Target, a bacterial MobA-like NTP transferase domain-containing protein: MSGIILASGFSRRMERDKLLLDINGMTIIERVIKTVCESYVDEVIMIYRKNEIKEIAKRYGIKTVFNKRAKLGQSEAVKLGIISSSKDVKGYMFFMGDQPFLKVEAINNIINVFKSGKYQLVVPIFDGKRGNPVIFSRDLRQQLLNISGDIGGRAVIQGLGDKVGFVYFNNRKIGMDIDTWENYLNCREWG

Starting design, a 64-residue minibinder: QLERFDGIRIIDIYENSDGDLVVTVVTKDDFEAESRKIAKYIKELLKKLGYKKPNLIIIIEKEQ

The site centers on a target strand that includes Phe166 and Tyr168. The binder lays its third strand alongside it, pairing backbone to backbone. On one side, the binder's first helix covers the target's Ile125, Phe166 and Tyr168 and reaches the loop around Asp127. On the other, the binder's sheet and a loop meet a target helix carrying Glu105, Asn109 and Val113.

All structures and binding effects here come from computation, and none has been measured. Each candidate is made from, and compared with, the best design so far, which I'll call the reference.

The first candidate changes the binder's Ile57 to Val, in the third strand, and is predicted to bind more tightly. Both side chains rest against the target's Phe169. Valine keeps the branched shape that suits a strand and is one carbon smaller, so it may fit more comfortably, but the contacts themselves don't explain the gain. Val57 goes into the reference.

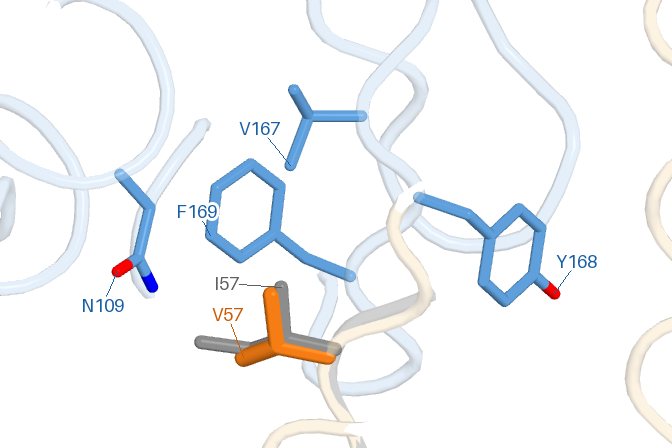
Ile57 to Val near the target's Asn109, Tyr168 and Phe169, with the old side chain in gray, the new one in orange and target residues in blue. Throughout, dashed lines are the polar contacts of just the one model drawn; a bond that most other predictions lack is treated as absent in the text.

Combining Asn16 to Leu in the first strand with Ile58 to Trp in the third gives a binder predicted to bind far more weakly. In the reference, Asn16 lies against the target's Glu105, while Ile58 hydrogen-bonds backbone to backbone with the target's Tyr168 and packs against it. The candidate has no reliable placement on the target. A bulky tryptophan could disrupt the strand pairing, but either edit might be responsible, and both are dropped.

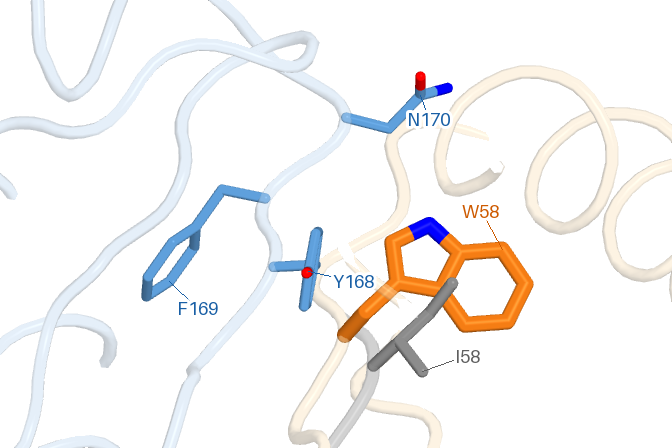
Ile58 to Trp, with the target's Tyr168, Phe169 and Asn170.

With Lys43 to Leu, in the binder's first helix, predicted binding stays about the same. The lysine only grazes the target's Asn170, and the leucine finds no consistent partner. The binder's Ser35 also loses contact with the target's Ile125, at no evident cost. Position 43 seems peripheral, and the reference keeps its lysine.

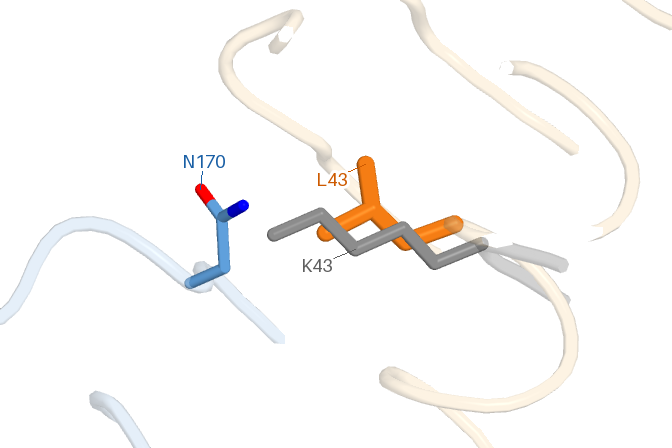
Lys43 to Leu beside the target's Asn170.

Glu32 to Asn, earlier in the same helix, is predicted to bind more weakly. The glutamate forms a salt bridge with the target's Arg130 and packs against Phe166. Asparagine keeps the packing but, being shorter and neutral, gives up the bridge. That lost charge pair is the likely cost, and Glu32 stays.

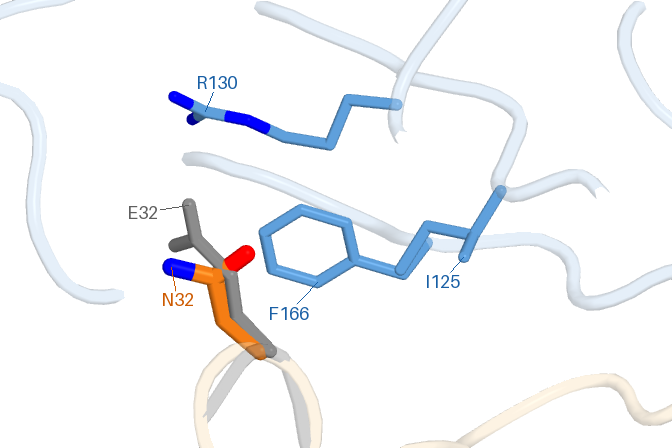
Glu32 to Asn, with the target's Ile125, Arg130 and Phe166.

Next comes Tyr14 to Phe in the binder's first strand, and the prediction is weaker binding. Tyr14 hydrogen-bonds to the target's Asn109 in the starting design, though it only brushes that residue in the current reference. Phenylalanine has no lasting target contact, and the binder's Asn16 comes away from the target's Glu105. The hydroxyl may help seat this edge against the polar target helix, although so light a contact is thin evidence. The tyrosine is retained.

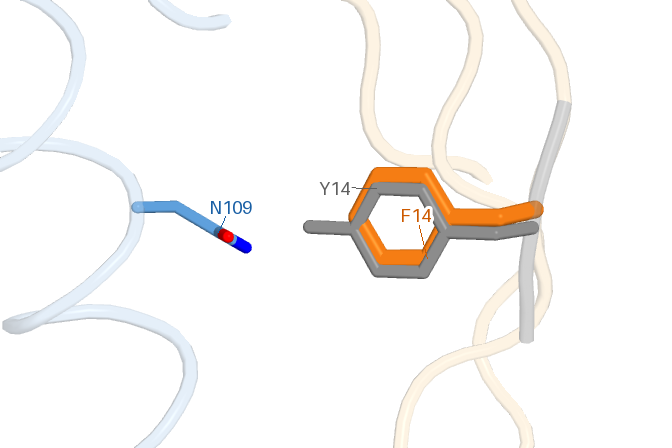
Tyr14 to Phe near the target's Asn109.

The candidate carrying Asn55 to Pro, in the loop before the third strand, is predicted to bind much more weakly. Asn55 packs against the target's Asn171, whereas the proline makes a backbone hydrogen bond to Asn170. Meanwhile the binder's Asn16 and Ser17 both lose the target's Glu105, and its Arg36 loses the target's Gly128. Proline restricts the backbone, and losses on both flanks suggest that it changes how the whole binder sits. The edit is discarded.

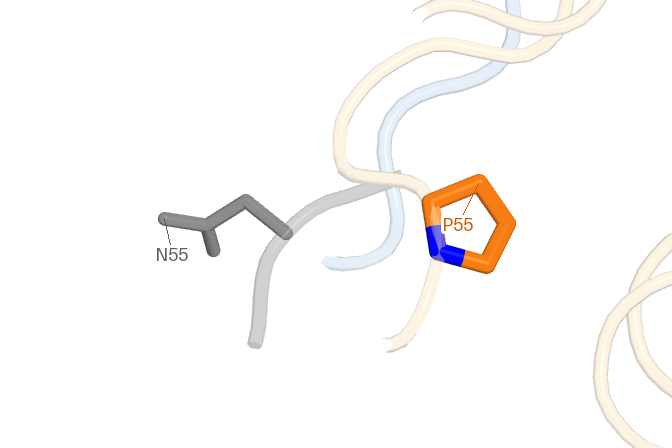
Asn55 to Pro, with the old binder laid onto the new pose and no target residue near enough to draw.

Changing Phe31 to Ile in the first helix yields a candidate predicted to bind more tightly. Phenylalanine touches the target's Ile125, Phe166 and Tyr168, while isoleucine touches only Phe166, and the binder shifts. Its Asp18 gains a hydrogen bond to the target's Asn112, its Glu32 gains one to the backbone of the target's Arg130, and its Ile59 now meets the target's Tyr119. In exchange, binder residues 16 to 18 let go of the target's Glu105.

My reading is that the large ring holds the binder in a less favorable position, so a side chain with fewer contacts of its own can improve the overall fit. This becomes the reference.

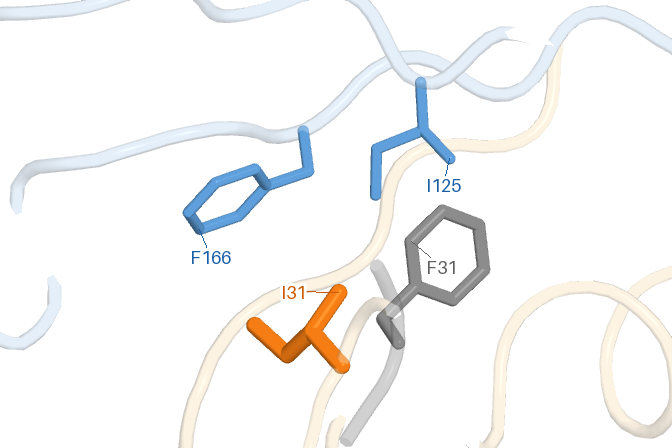
Phe31 to Ile by the target's Ile125 and Phe166, with the old binder laid onto the new pose.

For Ser35 to Gly, one helical turn along, the prediction is far weaker binding. Serine nestles against the target's Ile125 and Tyr168. Glycine hardly reaches Tyr168, and the binder adopts a different pose. Removing the side chain probably takes away a close-fitting support, and glycine's flexibility may loosen the helix too. Ser35 remains.

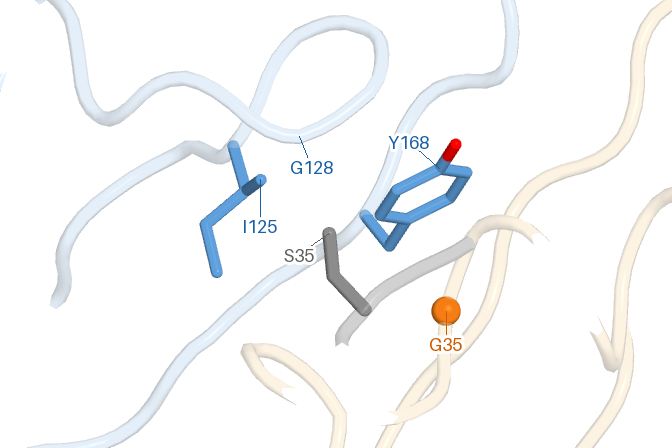
Ser35 to Gly, with the target's Ile125, Gly128 and Tyr168.

Ala39 to Leu, another turn along, is predicted to bind much more weakly. Alanine sits against the target's Tyr168, and leucine reaches both Tyr168 and Asn170. However, the binder's Ser35 loses the target's Ile125, and its Arg36 no longer packs on the target's Asp127. The larger side chain seems to wedge the helix away from its other partners, so the reference keeps alanine.

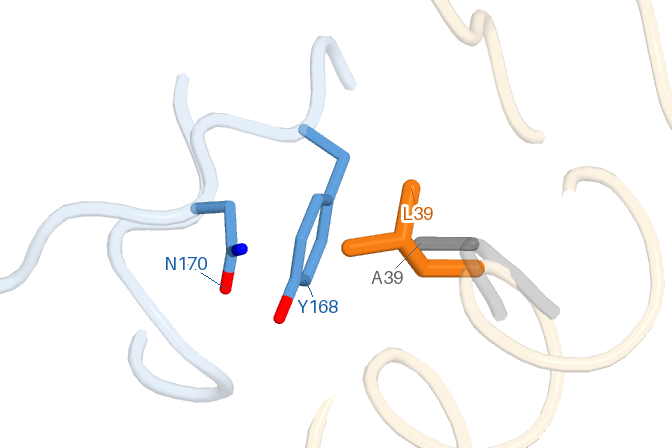
Ala39 to Leu next to the target's Tyr168 and Asn170.

A charge reversal in the binder's second strand, Asp20 to Lys, is predicted to bind more tightly. The aspartate makes only glancing contact with the target's Asn109. Lysine packs along both Asn109 and Glu105 and forms a salt bridge with the latter. Its length and positive charge plausibly suit this acidic spot, which the binder's residues 16 to 18 no longer cover. Lys20 is carried forward.

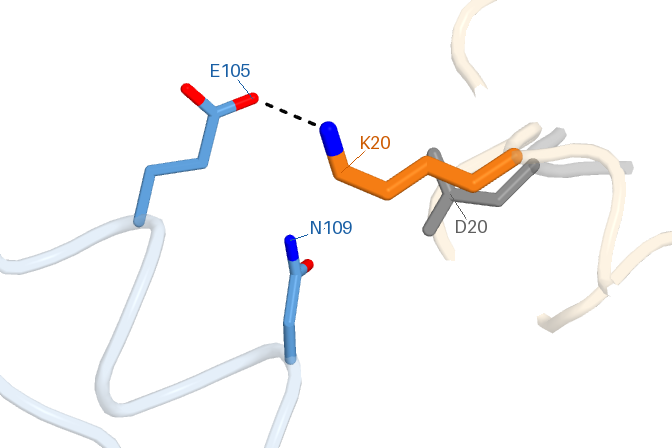
Asp20 to Lys, with the target's Glu105 and Asn109.

Back in the first helix, Ser35 to Pro is predicted to bind far more weakly. In place of serine's snug contact with the target's Ile125 and Tyr168, there is no dependable pose to inspect. Proline lacks the backbone NH that a helix needs. Since glycine is also a poor helix former, both results suggest that this position needs a regular helix as well as a close fit. Serine stays.

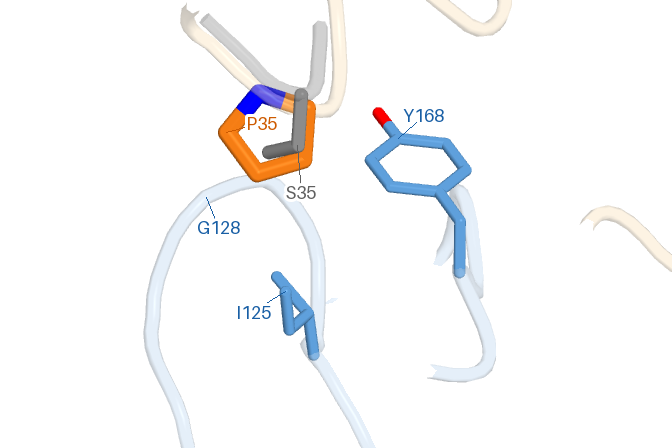
Ser35 to Pro, laid onto the earlier design's pose, with the target's Ile125, Gly128 and Tyr168.

Predicted binding is essentially unchanged by Thr24 to Val in the second strand. The two side chains have similar shapes, and each just skims the target's Lys118 and Tyr119, so the hydroxyl appears to matter little. The binder's Val57 loses a contact it now has with the target's Asn109, without a clear effect. The edit is not adopted.

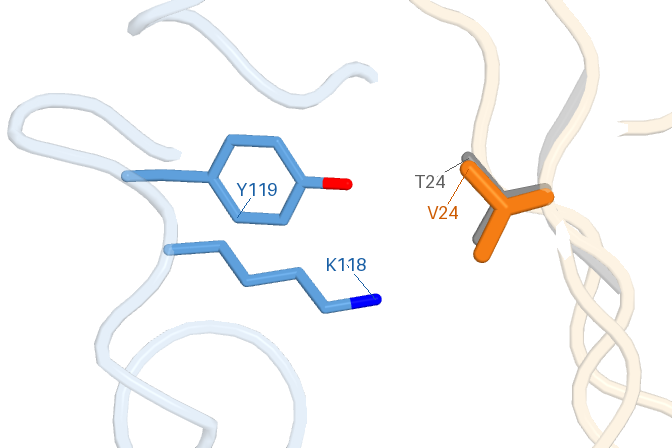
Thr24 to Val near the target's Lys118 and Tyr119.

Two third-strand edits together, Ile59 to Val and Glu61 to Gln, give a candidate predicted to bind more tightly. Valine keeps isoleucine's contacts with the target's Val113, Tyr119 and Gly165. Glutamine keeps glutamate's hydrogen bond and packing with Tyr119 but loses the salt bridge to the target's Lys118. That lysine pairs with the binder's Asp12 instead, and the binder's Glu32 picks up contact with the target's Lys129. The gain could come from a closer fit, from the rearranged charges or from both, so neither edit can be credited alone. Both enter the reference.

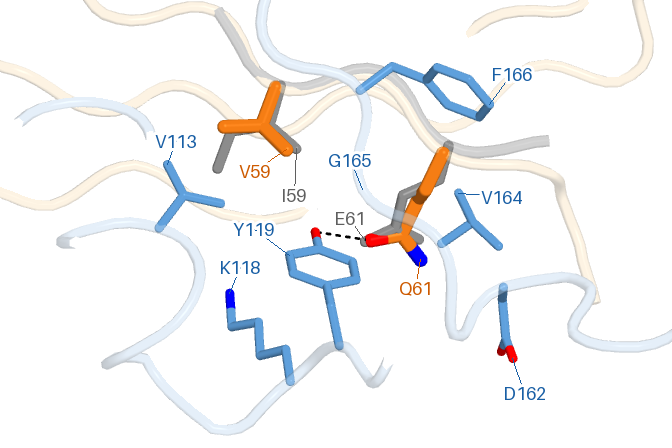
Ile59 to Val and Glu61 to Gln, among target residues including Val113, Lys118, Tyr119 and Gly165.

Asn16 to Asp, in the first strand, makes no real difference to predicted binding. Either residue makes only marginal contact with the target's Asn112, so the added charge has little to act on. Asn16 stays.

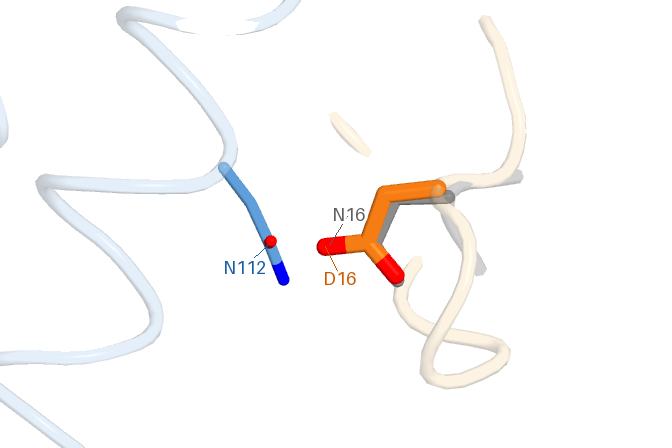
Asn16 to Asp beside the target's Asn112.

The candidate with Asp12 to Glu, on the same strand, is predicted to bind about as well as the reference. Both acids form the salt bridge with the target's Lys118, whose long, flexible side chain can presumably accommodate either length. The aspartate is kept.

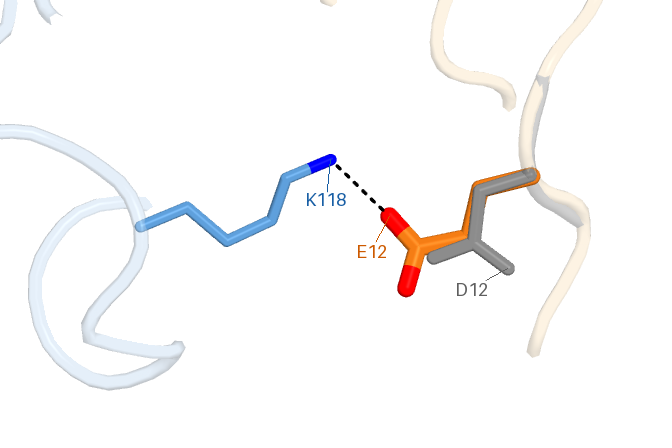
Asp12 to Glu with the target's Lys118.

Reversing a loop charge with Lys53 to Glu leaves predicted binding level. Neither side chain holds a contact with the target, which probably explains why the sign of the charge hardly matters. The reference is unchanged.

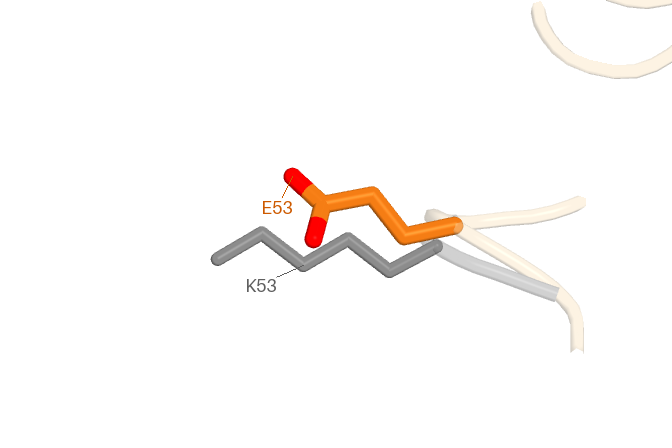
Lys53 to Glu, with no target residue close enough to be drawn.

Ile58 to Arg, in the third strand, is predicted to bind far more weakly. Isoleucine pairs with the backbone of the target's Tyr168 and packs against that residue, while the arginine candidate has no convincing docked arrangement. This time the edit is isolated, so position 58 is clearly sensitive. Together with the earlier tryptophan, it suggests that a large side chain fits poorly where the strands meet, with arginine's charge a possible further burden. Ile58 is retained.

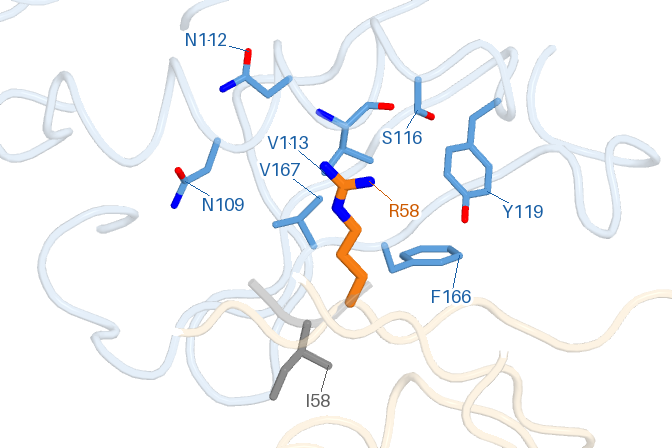
Ile58 to Arg, laid onto the earlier design's pose, with target residues including Asn109, Val113, Phe166 and Val167.

With Ile60 to Met, two residues along, predicted binding is much the same. The backbone hydrogen bond to the target's Phe166 survives. Methionine adds packing against the target's Tyr168, but the binder's Arg36 loses its own contact there, so the two changes may cancel. Isoleucine stays.

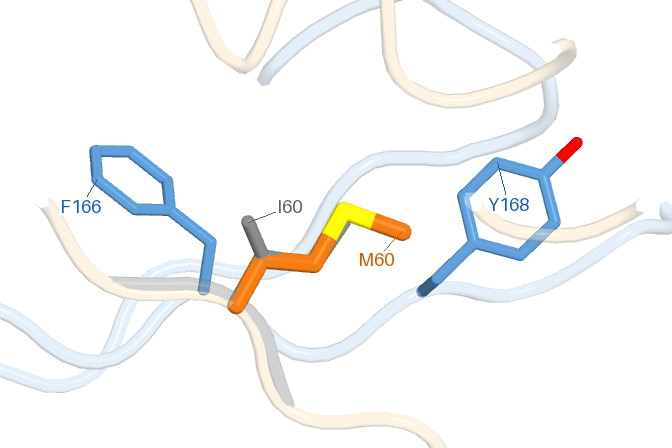
Ile60 to Met, with the target's Phe166 and Tyr168.

The best design overall carries Asp20 to Lys, Phe31 to Ile, Ile57 to Val, Ile59 to Val and Glu61 to Gln. It is predicted to bind far more tightly than the starting design, with a confidently modelled interface.

Its sequence: QLERFDGIRIIDIYENSDGKLVVTVVTKDDIEAESRKIAKYIKELLKKLGYKKPNLVIVIQKEQ

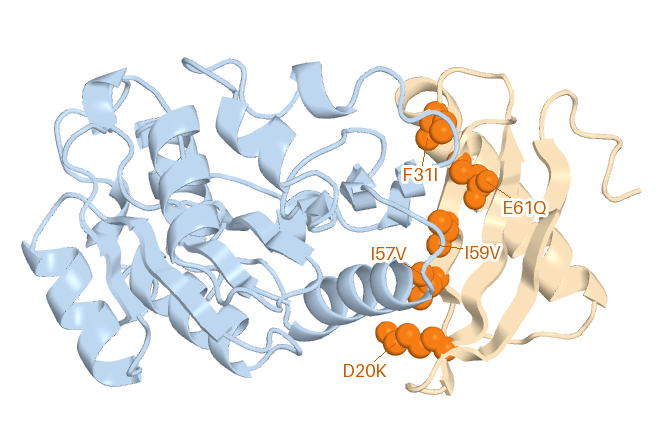
The whole final complex, with the target in pale blue, the binder in pale orange and side chains that differ from the start as orange spheres.

For this target, the predictions favor an intact strand pairing, with binder positions 58 and 60 hydrogen-bonded to the backbones of the target's Tyr168 and Phe166. That strand does well with compact, branched hydrophobic residues: Val57, Ile58 and Val59, the last against the target's Val113 and Tyr119. Position 60 accepts isoleucine or methionine. The binder's helix is best kept low against the target's Ile125, Phe166 and Tyr168, with isoleucine preferred to phenylalanine at 31 and small residues at Ser35 and Ala39.

Around this core, the predictions favor matched polar partners. The binder's Lys20 pairs with the target's Glu105, its Glu32 lies by the target's Arg130, and either acid at binder position 12 meets the target's Lys118. Tyrosine is preferred to phenylalanine at 14. The best design also has Gln61 on the target's Tyr119, Arg36 on the target's Asp127, and Asp18 on the target's Tyr40 and Asn112, though none of those three binder positions is tested alone.

The predictions argue against extra bulk at binder positions 39 and 58, glycine or proline at 35, proline at 55, and trading the acid at 32 for asparagine. The single edits tried at the peripheral positions 16, 24, 43 and 53 make little predicted difference.